The target is an HTH arsR-type domain-containing protein from Formimonas warabiya.

Target sequence: MFASLGNQTRLHVVEFLSRGPASVREIAEGVGIKQSITSQHLAVLQHAGITVCRREGQQHYYSLRGPRIVQILQLAEEFYELNRENLNHLWEGESE

Starting binder sequence: SKRRLREMAQFIFGLLIMADSKEELKEIAKLVEKLKNKVKSEDYKKRLEEAIKILLESDDINAAIAFAAGEMLEIYYELEEEENQ

A model of the two together, with the target as the first chain:
């Protein structure tokens, strides 16, 4: 479960989609937010290249562009949680 | 090392996906600046500079996040490709 940073809702949308394609309604219900807010997060994710949208029957379904997105985000979240007090030190020793 | 640069890009990408305020974007831009100063490629430097400008100057937070996150993800994949050569 993604936790502990500003807008965790966008991460919850990604996590929900890791289980399979879903409509805006299904995502909103699964995450516990309004459909309008869900659509805003999906627009950011789609523009960033994280999700794709396909029509299946009468519904539009969103899915992750590939399986590696979850791995990329999970590692970044874990790294942030372990290092949030010392972020500056993490980067300073690597100048050469 | 290219592995270190890729890890910096991955970390910045995750922060951008989690961000929700101008204050967070300003802090993330500082990290993008550090990555920019470490990469050697002029192509990467130009793309990172544009991302910094958008993060600091855009009035549309969501558009800024999407642009910078997209660039960071692309640079992440390109650095990964370079590692495997």
């Amino acid at each position: 479960m993604f936790a502990s940073l500003g807008n965790q809702t966008r991460l919850h949308v990604v996590e929900f989609l890791s289980r399979g394609p879903a409509s805006v309604r299904e995502i909103a219900e699964g995450v516990g937010i309004k459909q309008s807010i869900t659509s805003q997060h999906l627009a950011v994710l789609q523009h960033a290249g994280i999700t794709v949208c396909r029509r299946e029957g009468q519904q539009h379904y969103y899915s992750l562009r590939g399986p590696r997105i979850v791995q990329i985000l999970q590692l970044a979240e874990e790294f942030y949680e372990l290092n949030r007090e010392n972020l500056n030190h993490l980067w300073e020793g690597e100048s050469e | 090392s290219k592995r270190r640069l890729r890890e910096m890009a991955q970390f910045i990408f995750g922060l951008l996906i989690m961000a929700d305020s101008k204050e967070e974007l300003k802090e993330i831009a500082k990290l993008v600046e550090k990555l920019k100063n470490k990469v050697k490629s002029e192509d990467y430097k130009k793309r990172l500079e544009e991302a910094i400008k958008i993060l600091l100057e855009s009035d549309d937070i969501n558009a800024a996040i999407a642009f910078a996150a997209g660039e960071m993800l692309e640079i992440y994949y390109e650095l990964e490709e370079e590692e495997n050569q």

All structures and outcomes here are computed predictions, with no binding measurements behind them.

## Design 1: Ile17Leu

Ile17, in the binder's first helix, packs against target Arg10, Ile50 and Leu73, and its backbone hydrogen-bonds to Arg10. In the complex, Ile17Leu is predicted to be an affinity-neutral change. Leucine keeps the hydrogen bond and trades packing on Arg10 for target Leu11 and Leu45, suggesting that either isomer suits this hydrophobic patch. The starting binder remains the template, the best design so far, on which the next swap is made.

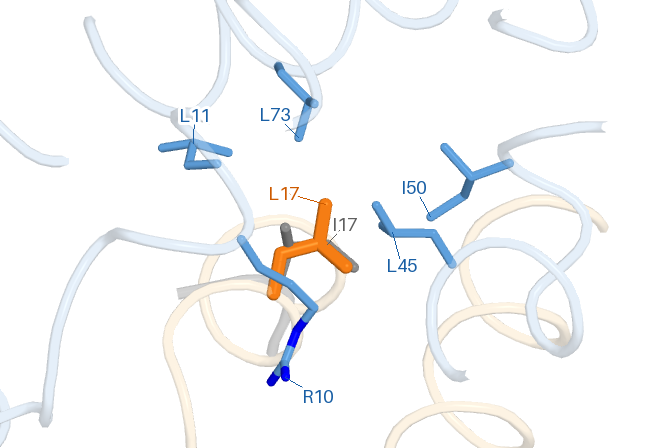
Ile17Leu, with the old side chain gray, the new one orange, and target Arg10, Leu11, Leu45, Ile50 and Leu73 blue. In every panel, a dashed line is a polar contact in that particular model; only those that persist from model to model count as bonds in the text.

## Design 2: Ala66Gly

Binder Ala66, in helix 4, rests against target Val44 and His47. Owing to Ala66Gly, the modelled complex strengthens. Glycine only grazes these residues and Ala48, while binder Ile65 gains packing on Val44 and binder Glu24 a hydrogen bond to the backbone of target Gly6. Removing the methyl group may let the helix settle closer. This design becomes the template.

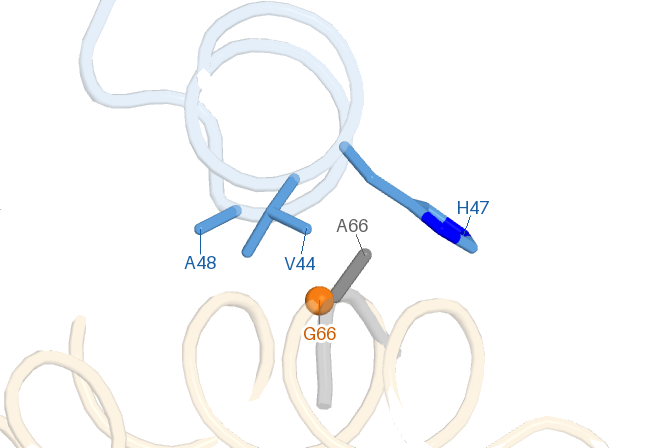
Ala66Gly beside target Val44, His47 and Ala48.

## Design 3: Ile65Met

The neighboring binder residue, Ile65, lies against target Val44. Ile65Met is predicted to impair binding. Methionine still reaches Val44, but the hydrogen bond from binder Glu24 to target Gly6 disappears. A flexible, unbranched chain may brace this contact less well, and Ile65 stays.

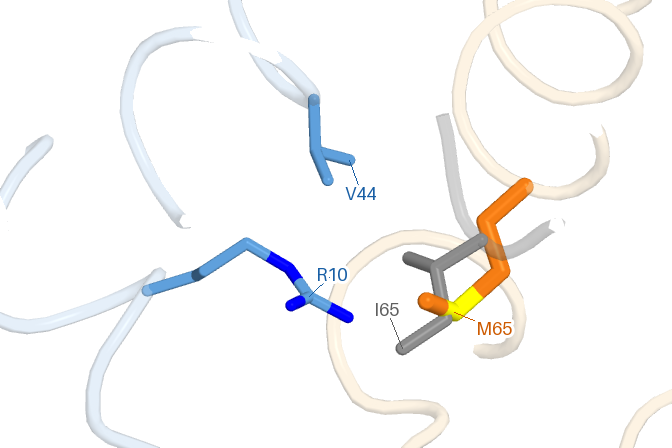
Ile65Met with target Arg10 and Val44.

## Design 4: Leu15His

Binder Leu15, in helix 1, packs against target Tyr80. The predicted effect of Leu15His is to weaken binding. Histidine still meets Tyr80, but binder Asp20 and Glu24 both lose contact with target Gly6. The polar ring is probably a poorer fit than leucine in a hydrophobic setting, and the template keeps Leu15.

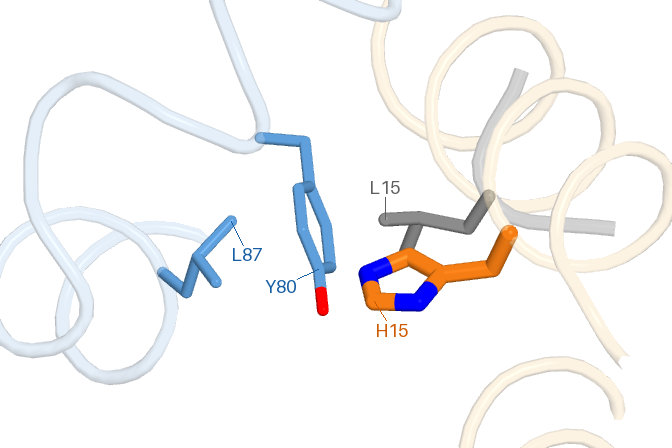
Leu15His near target Tyr80 and Leu87.

## Design 5: Met18Ile

At the end of binder helix 1, Met18 touches target Leu11 and Tyr80 and forms a backbone-to-backbone hydrogen bond with Asn7. Met18Ile is computed to be affinity-neutral. Isoleucine gives up Tyr80 but retains Leu11 and the hydrogen bond, which appears to be enough. The swap is not carried forward.

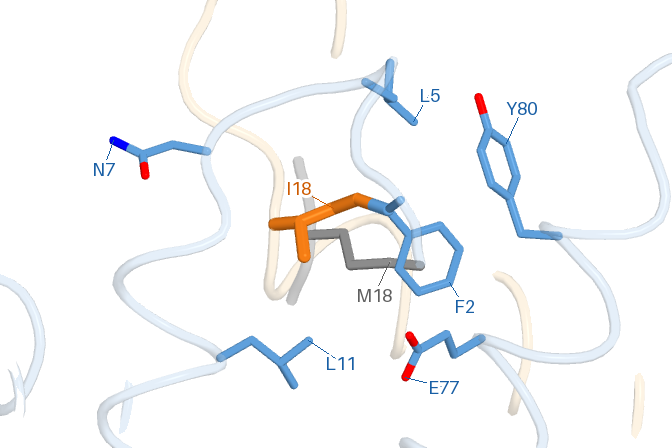
Met18Ile with target Asn7, Leu11 and Tyr80.

## Design 6: Tyr76Trp

Tyr76, in binder helix 4, hydrogen-bonds to target Arg68 and packs on Ile72. With Tyr76Trp, the predicted complex weakens greatly. Tryptophan touches Arg68, Ile69 and Ile72 but makes no hydrogen bond. In binder helix 1, Gln10 loses its bond to target Ile72, and Phe11 leaves target Tyr80 and Leu87. The larger ring, which lacks the hydroxyl, may shift the whole binder. Tyr76 is retained.

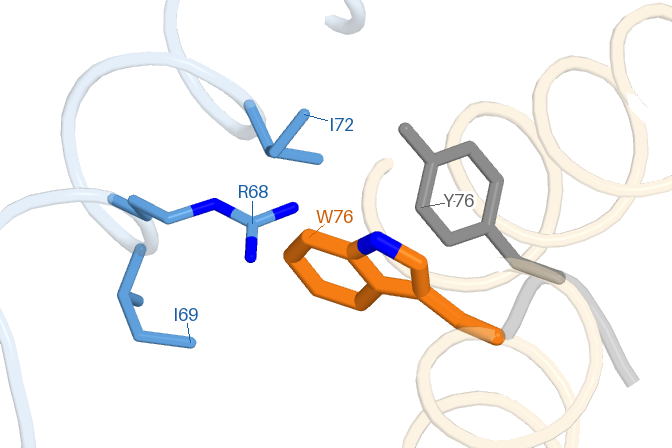
Tyr76Trp against target Arg68, Ile69 and Ile72.

## Design 7: Phe11Ala

Binder Phe11, in helix 1, sits among target Phe79, Tyr80, Leu87, Leu90 and Trp91. Phe11Ala probably makes no difference to binding, according to the prediction. Alanine reaches only Phe79, and the contacts do not explain why losing so much packing costs so little. The template is unchanged.

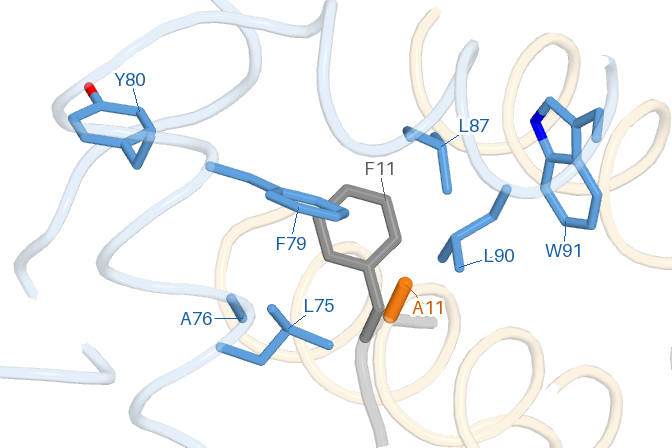
Phe11Ala among target Phe79, Tyr80, Leu87, Leu90 and Trp91.

## Design 8: Gln10Asp

Gln10, in binder helix 1, packs on target Ile72 and Leu75 and hydrogen-bonds to the Ile72 backbone. Gln10Asp is expected to leave binding much as it is. The shorter aspartate still touches Ile72 but loses Leu75 and the hydrogen bond, so neither seems essential. Gln10 stays in the template.

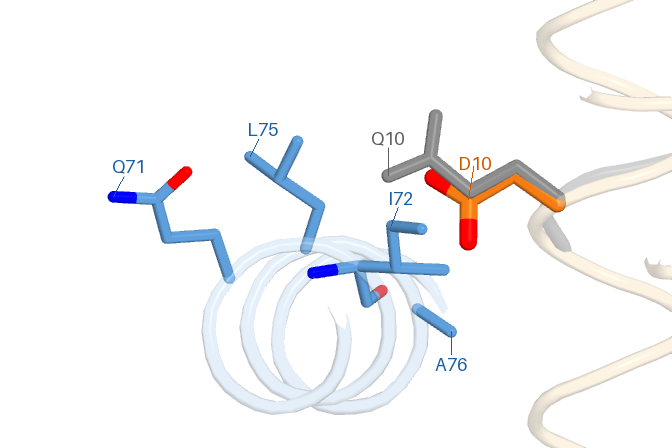
Gln10Asp beside target Ile72 and Leu75.

## Design 9: Gly66Leu

Gly66, in binder helix 4, makes only glancing contact with target Val44, His47 and Ala48. Gly66Leu is predicted to be a strongly affinity-reducing change. The variant cannot be placed on the target with confidence, so its contacts are unknown. Since glycine also outperforms alanine, the likely reason is that the helices approach too closely to admit a large side chain. Gly66 is kept.

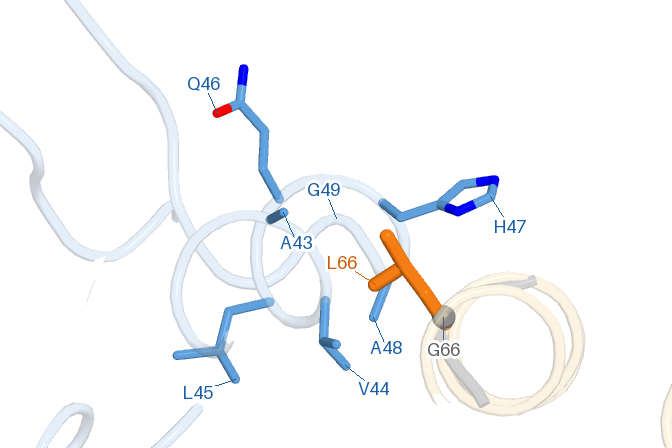
Gly66Leu laid onto the earlier design's pose, with target Val44, His47 and Ala48.

## Design 10: Leu73Met

Binder Leu73, in helix 4, packs against target Ile69. Owing to Leu73Met, the modelled complex weakens sharply. Methionine adds contact with target Ile72, yet farther away binder Asp20 and Glu24 lose target Gly6, and binder Lys38 loses its hydrogen bond to target Glu94. The longer chain may nudge the binder out of position, although the local contacts show no clear cause. The template retains leucine.

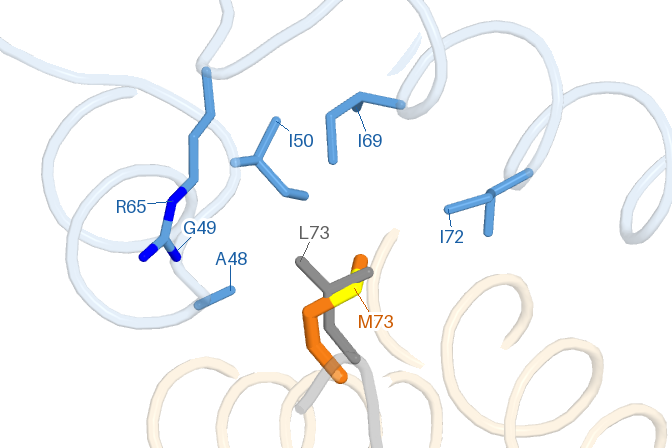
Leu73Met with target Ile69 and Ile72.

## Design 11: Gly14Tyr

Gly14, midway along binder helix 1, scarcely reaches target Leu73 and Ala76. Gly14Tyr is predicted to improve binding greatly. Tyrosine packs against both, as well as target Leu11, Glu77 and Tyr80, and binder Glu27 gains contact with target Met1. The ring probably fills a hollow that glycine leaves empty, burying hydrophobic surface. This design, carrying both Ala66Gly and Gly14Tyr, becomes the template.

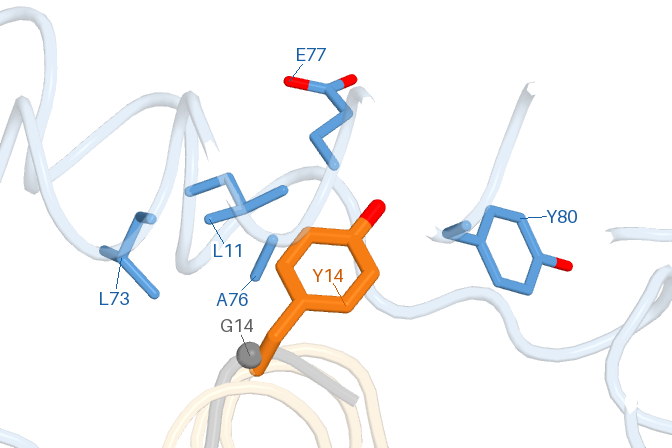
Gly14Tyr among target Leu11, Leu73, Ala76, Glu77 and Tyr80.

## Design 12: Glu24Asp

In the new template, Glu24 of binder helix 2 lies against target Leu5. Glu24Asp leaves predicted binding essentially as it is. Aspartate keeps the charge but loses Leu5 and only brushes target Ser4, suggesting that this contact contributes little. The swap is not adopted.

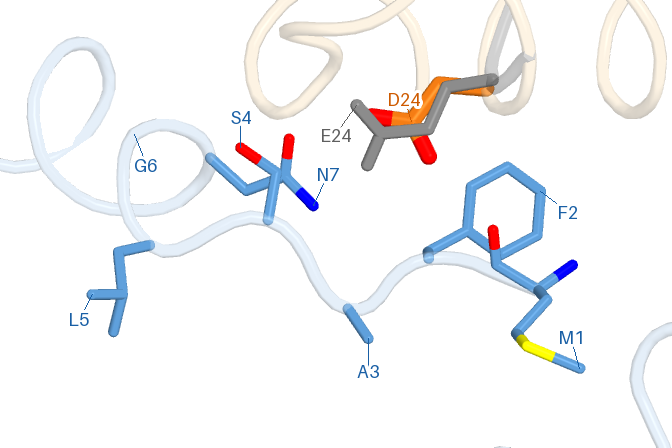
Glu24Asp near target Ser4, Leu5 and Gly6.

## Design 13: Asn62Asp

Asn62, early in binder helix 4, touches target Val44. For the modelled complex, Asn62Asp is an affinity-neutral change. Aspartate has nearly the same shape and makes the same contact, and its charge apparently neither helps nor hinders. Asn62 remains.

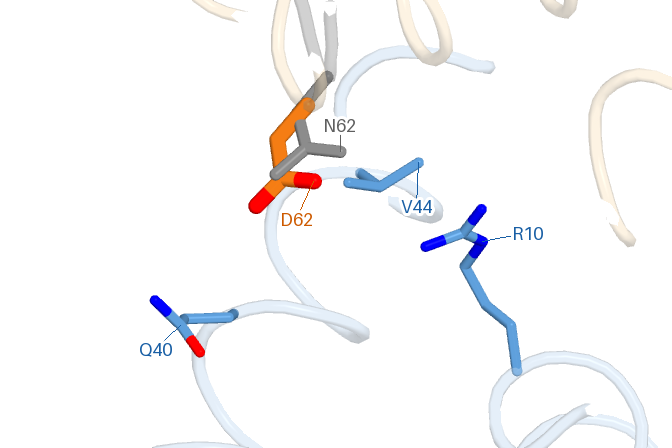
Asn62Asp with target Arg10, Gln40 and Val44.

## Design 14: Gln10Leu

Binder Gln10 still packs on target Ile72 and hydrogen-bonds to its backbone. With Gln10Leu, the complex is predicted to weaken. Leucine packs on target Leu75 and Ala76 instead, while binder Arg4 loses its salt bridge to target Glu94 and binder Tyr14 loses target Leu73. Aspartate is tolerated without the hydrogen bond in the earlier template, so the cost more likely comes from leucine shifting helix 1 away from Ile72. Gln10 is kept.

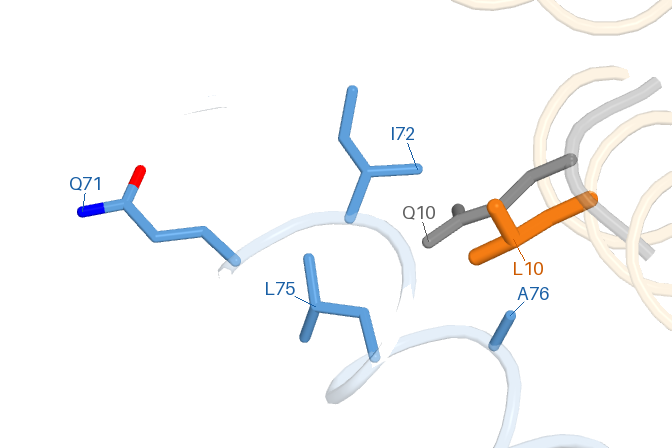
Gln10Leu beside target Ile72, Leu75 and Ala76.

## Design 15: Tyr14Met

Binder Tyr14 contacts target Leu11, Leu73, Ala76, Glu77 and Tyr80. Tyr14Met probably impairs binding, by this prediction. Methionine keeps all but Leu11, and the salt bridge between binder Arg4 and target Glu94 is lost, though one forms between binder Lys34 and target Glu92. A slender, flexible chain presumably fills the hollow less completely than a rigid ring. Tyr14 stays.

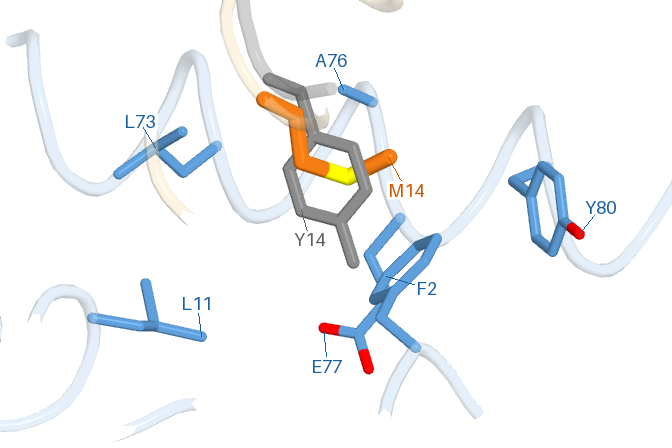
Tyr14Met among target Leu11, Leu73, Ala76, Glu77 and Tyr80.

## Design 16: Ala63Ser

Ala63, in binder helix 4, just grazes target His47. Ala63Ser is expected to leave binding about the same. Serine is equally distant, and its hydroxyl finds no partner on the target, so the position is probably too peripheral for so small a change to matter. The template stands.

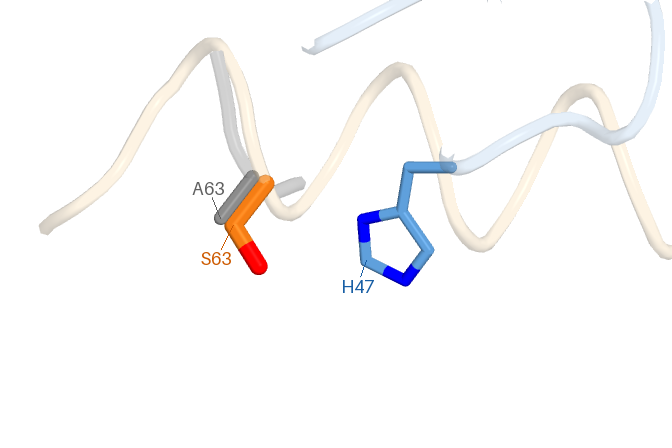
Ala63Ser near target His47.

## Design 17: Lys38Ala

Lys38, in binder helix 2, hydrogen-bonds to the backbone of target Glu94. Lys38Ala is computed to be an affinity-neutral change. Alanine has no persistent contact with the target. A bond to the probably mobile tail of the target may be worth little, especially as water can replace it. The swap is not carried forward.

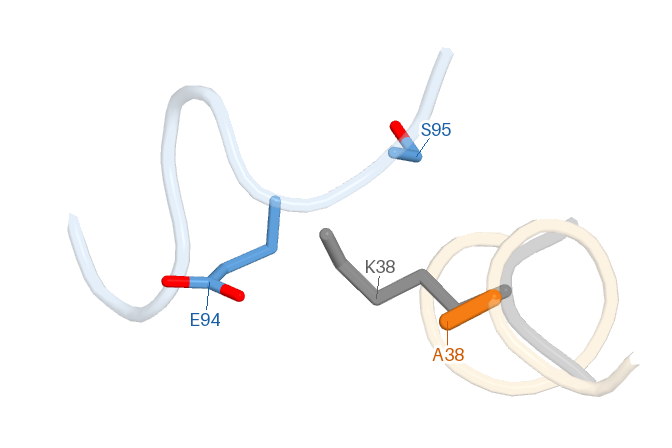
Lys38Ala near target Glu94 and Ser95.

## Design 18: Phe11His

In the present template, binder Phe11 packs against target Phe79, Tyr80, Leu87 and Trp91. After Phe11His, the modelled complex holds about as well as before. Histidine instead hydrogen-bonds to target Glu81 and Trp91 and packs on Glu81 and Leu90, while binder Tyr14 loses target Tyr80. New polar contacts may offset the lost packing, but since alanine is also tolerated, the position may simply matter little. Phe11 remains.

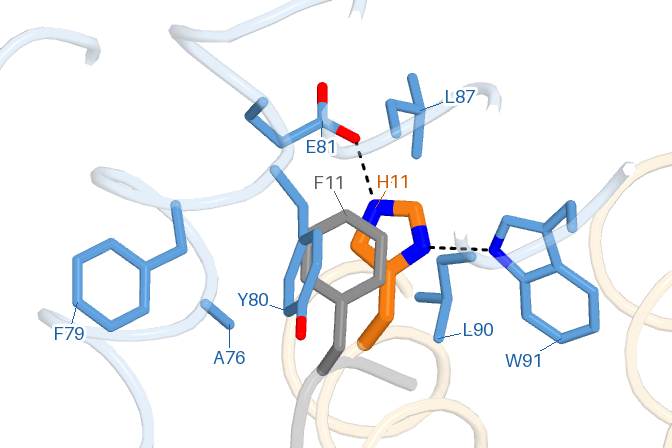
Phe11His with target Phe79, Tyr80, Glu81, Leu87, Leu90 and Trp91.

## The final design

The best binder is design 11, which combines Ala66Gly with Gly14Tyr. It is predicted to bind far better than the starting binder, and its interface is modelled with confidence.

Final binder sequence: SKRRLREMAQFIFYLLIMADSKEELKEIAKLVEKLKNKVKSEDYKKRLEEAIKILLESDDINAAIGFAAGEMLEIYYELEEEENQ

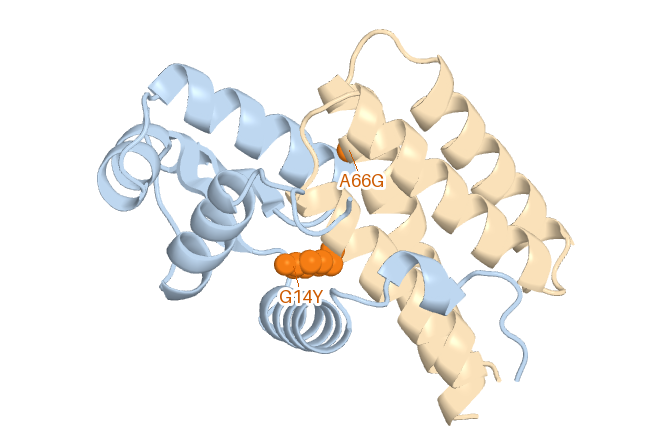
The final complex, with the target pale blue, the binder pale orange and the side chains that differ from the start as orange spheres.

## What the target wants from a binder

The predictions favor a binder whose first and fourth helices match the contours of the target, with bulk in one place and clearance in another. At binder position 14, they favor a large aromatic side chain reaching target Leu11, Leu73, Ala76, Glu77 and Tyr80, where tyrosine surpasses both glycine and methionine. At position 66, opposite target Val44, His47 and Ala48, they favor glycine, with alanine poorer and leucine far poorer.

Along the rest of binder helix 4, the preferred residues are Ile65 against target Val44, Leu73 against target Ile69, and Tyr76, which packs on target Ile72 and hydrogen-bonds to Arg68. In binder helix 1, leucine is favored over histidine at position 15, and the polar glutamine or aspartate suits position 10. Positions 17 and 18 accept the similar hydrophobic residues tried, which preserve the backbone hydrogen bonds. Binder Phe13, against target Ile50, Ile72 and Leu73, and binder Glu80, in a salt bridge with target Arg68, also line the interface but are untested.

Binder positions 24, 38, 62 and 63 tolerate the swaps tried, as does position 11 despite its extensive packing, so contact alone is a poor guide to importance. The predictions argue against bulk at position 66, methionine at 65 or 73, tryptophan at 76 and leucine at 10. Several of these swaps keep or add local packing while contacts elsewhere are lost, so the predictions favor side chains that fit their own site without disturbing the rest of the interface.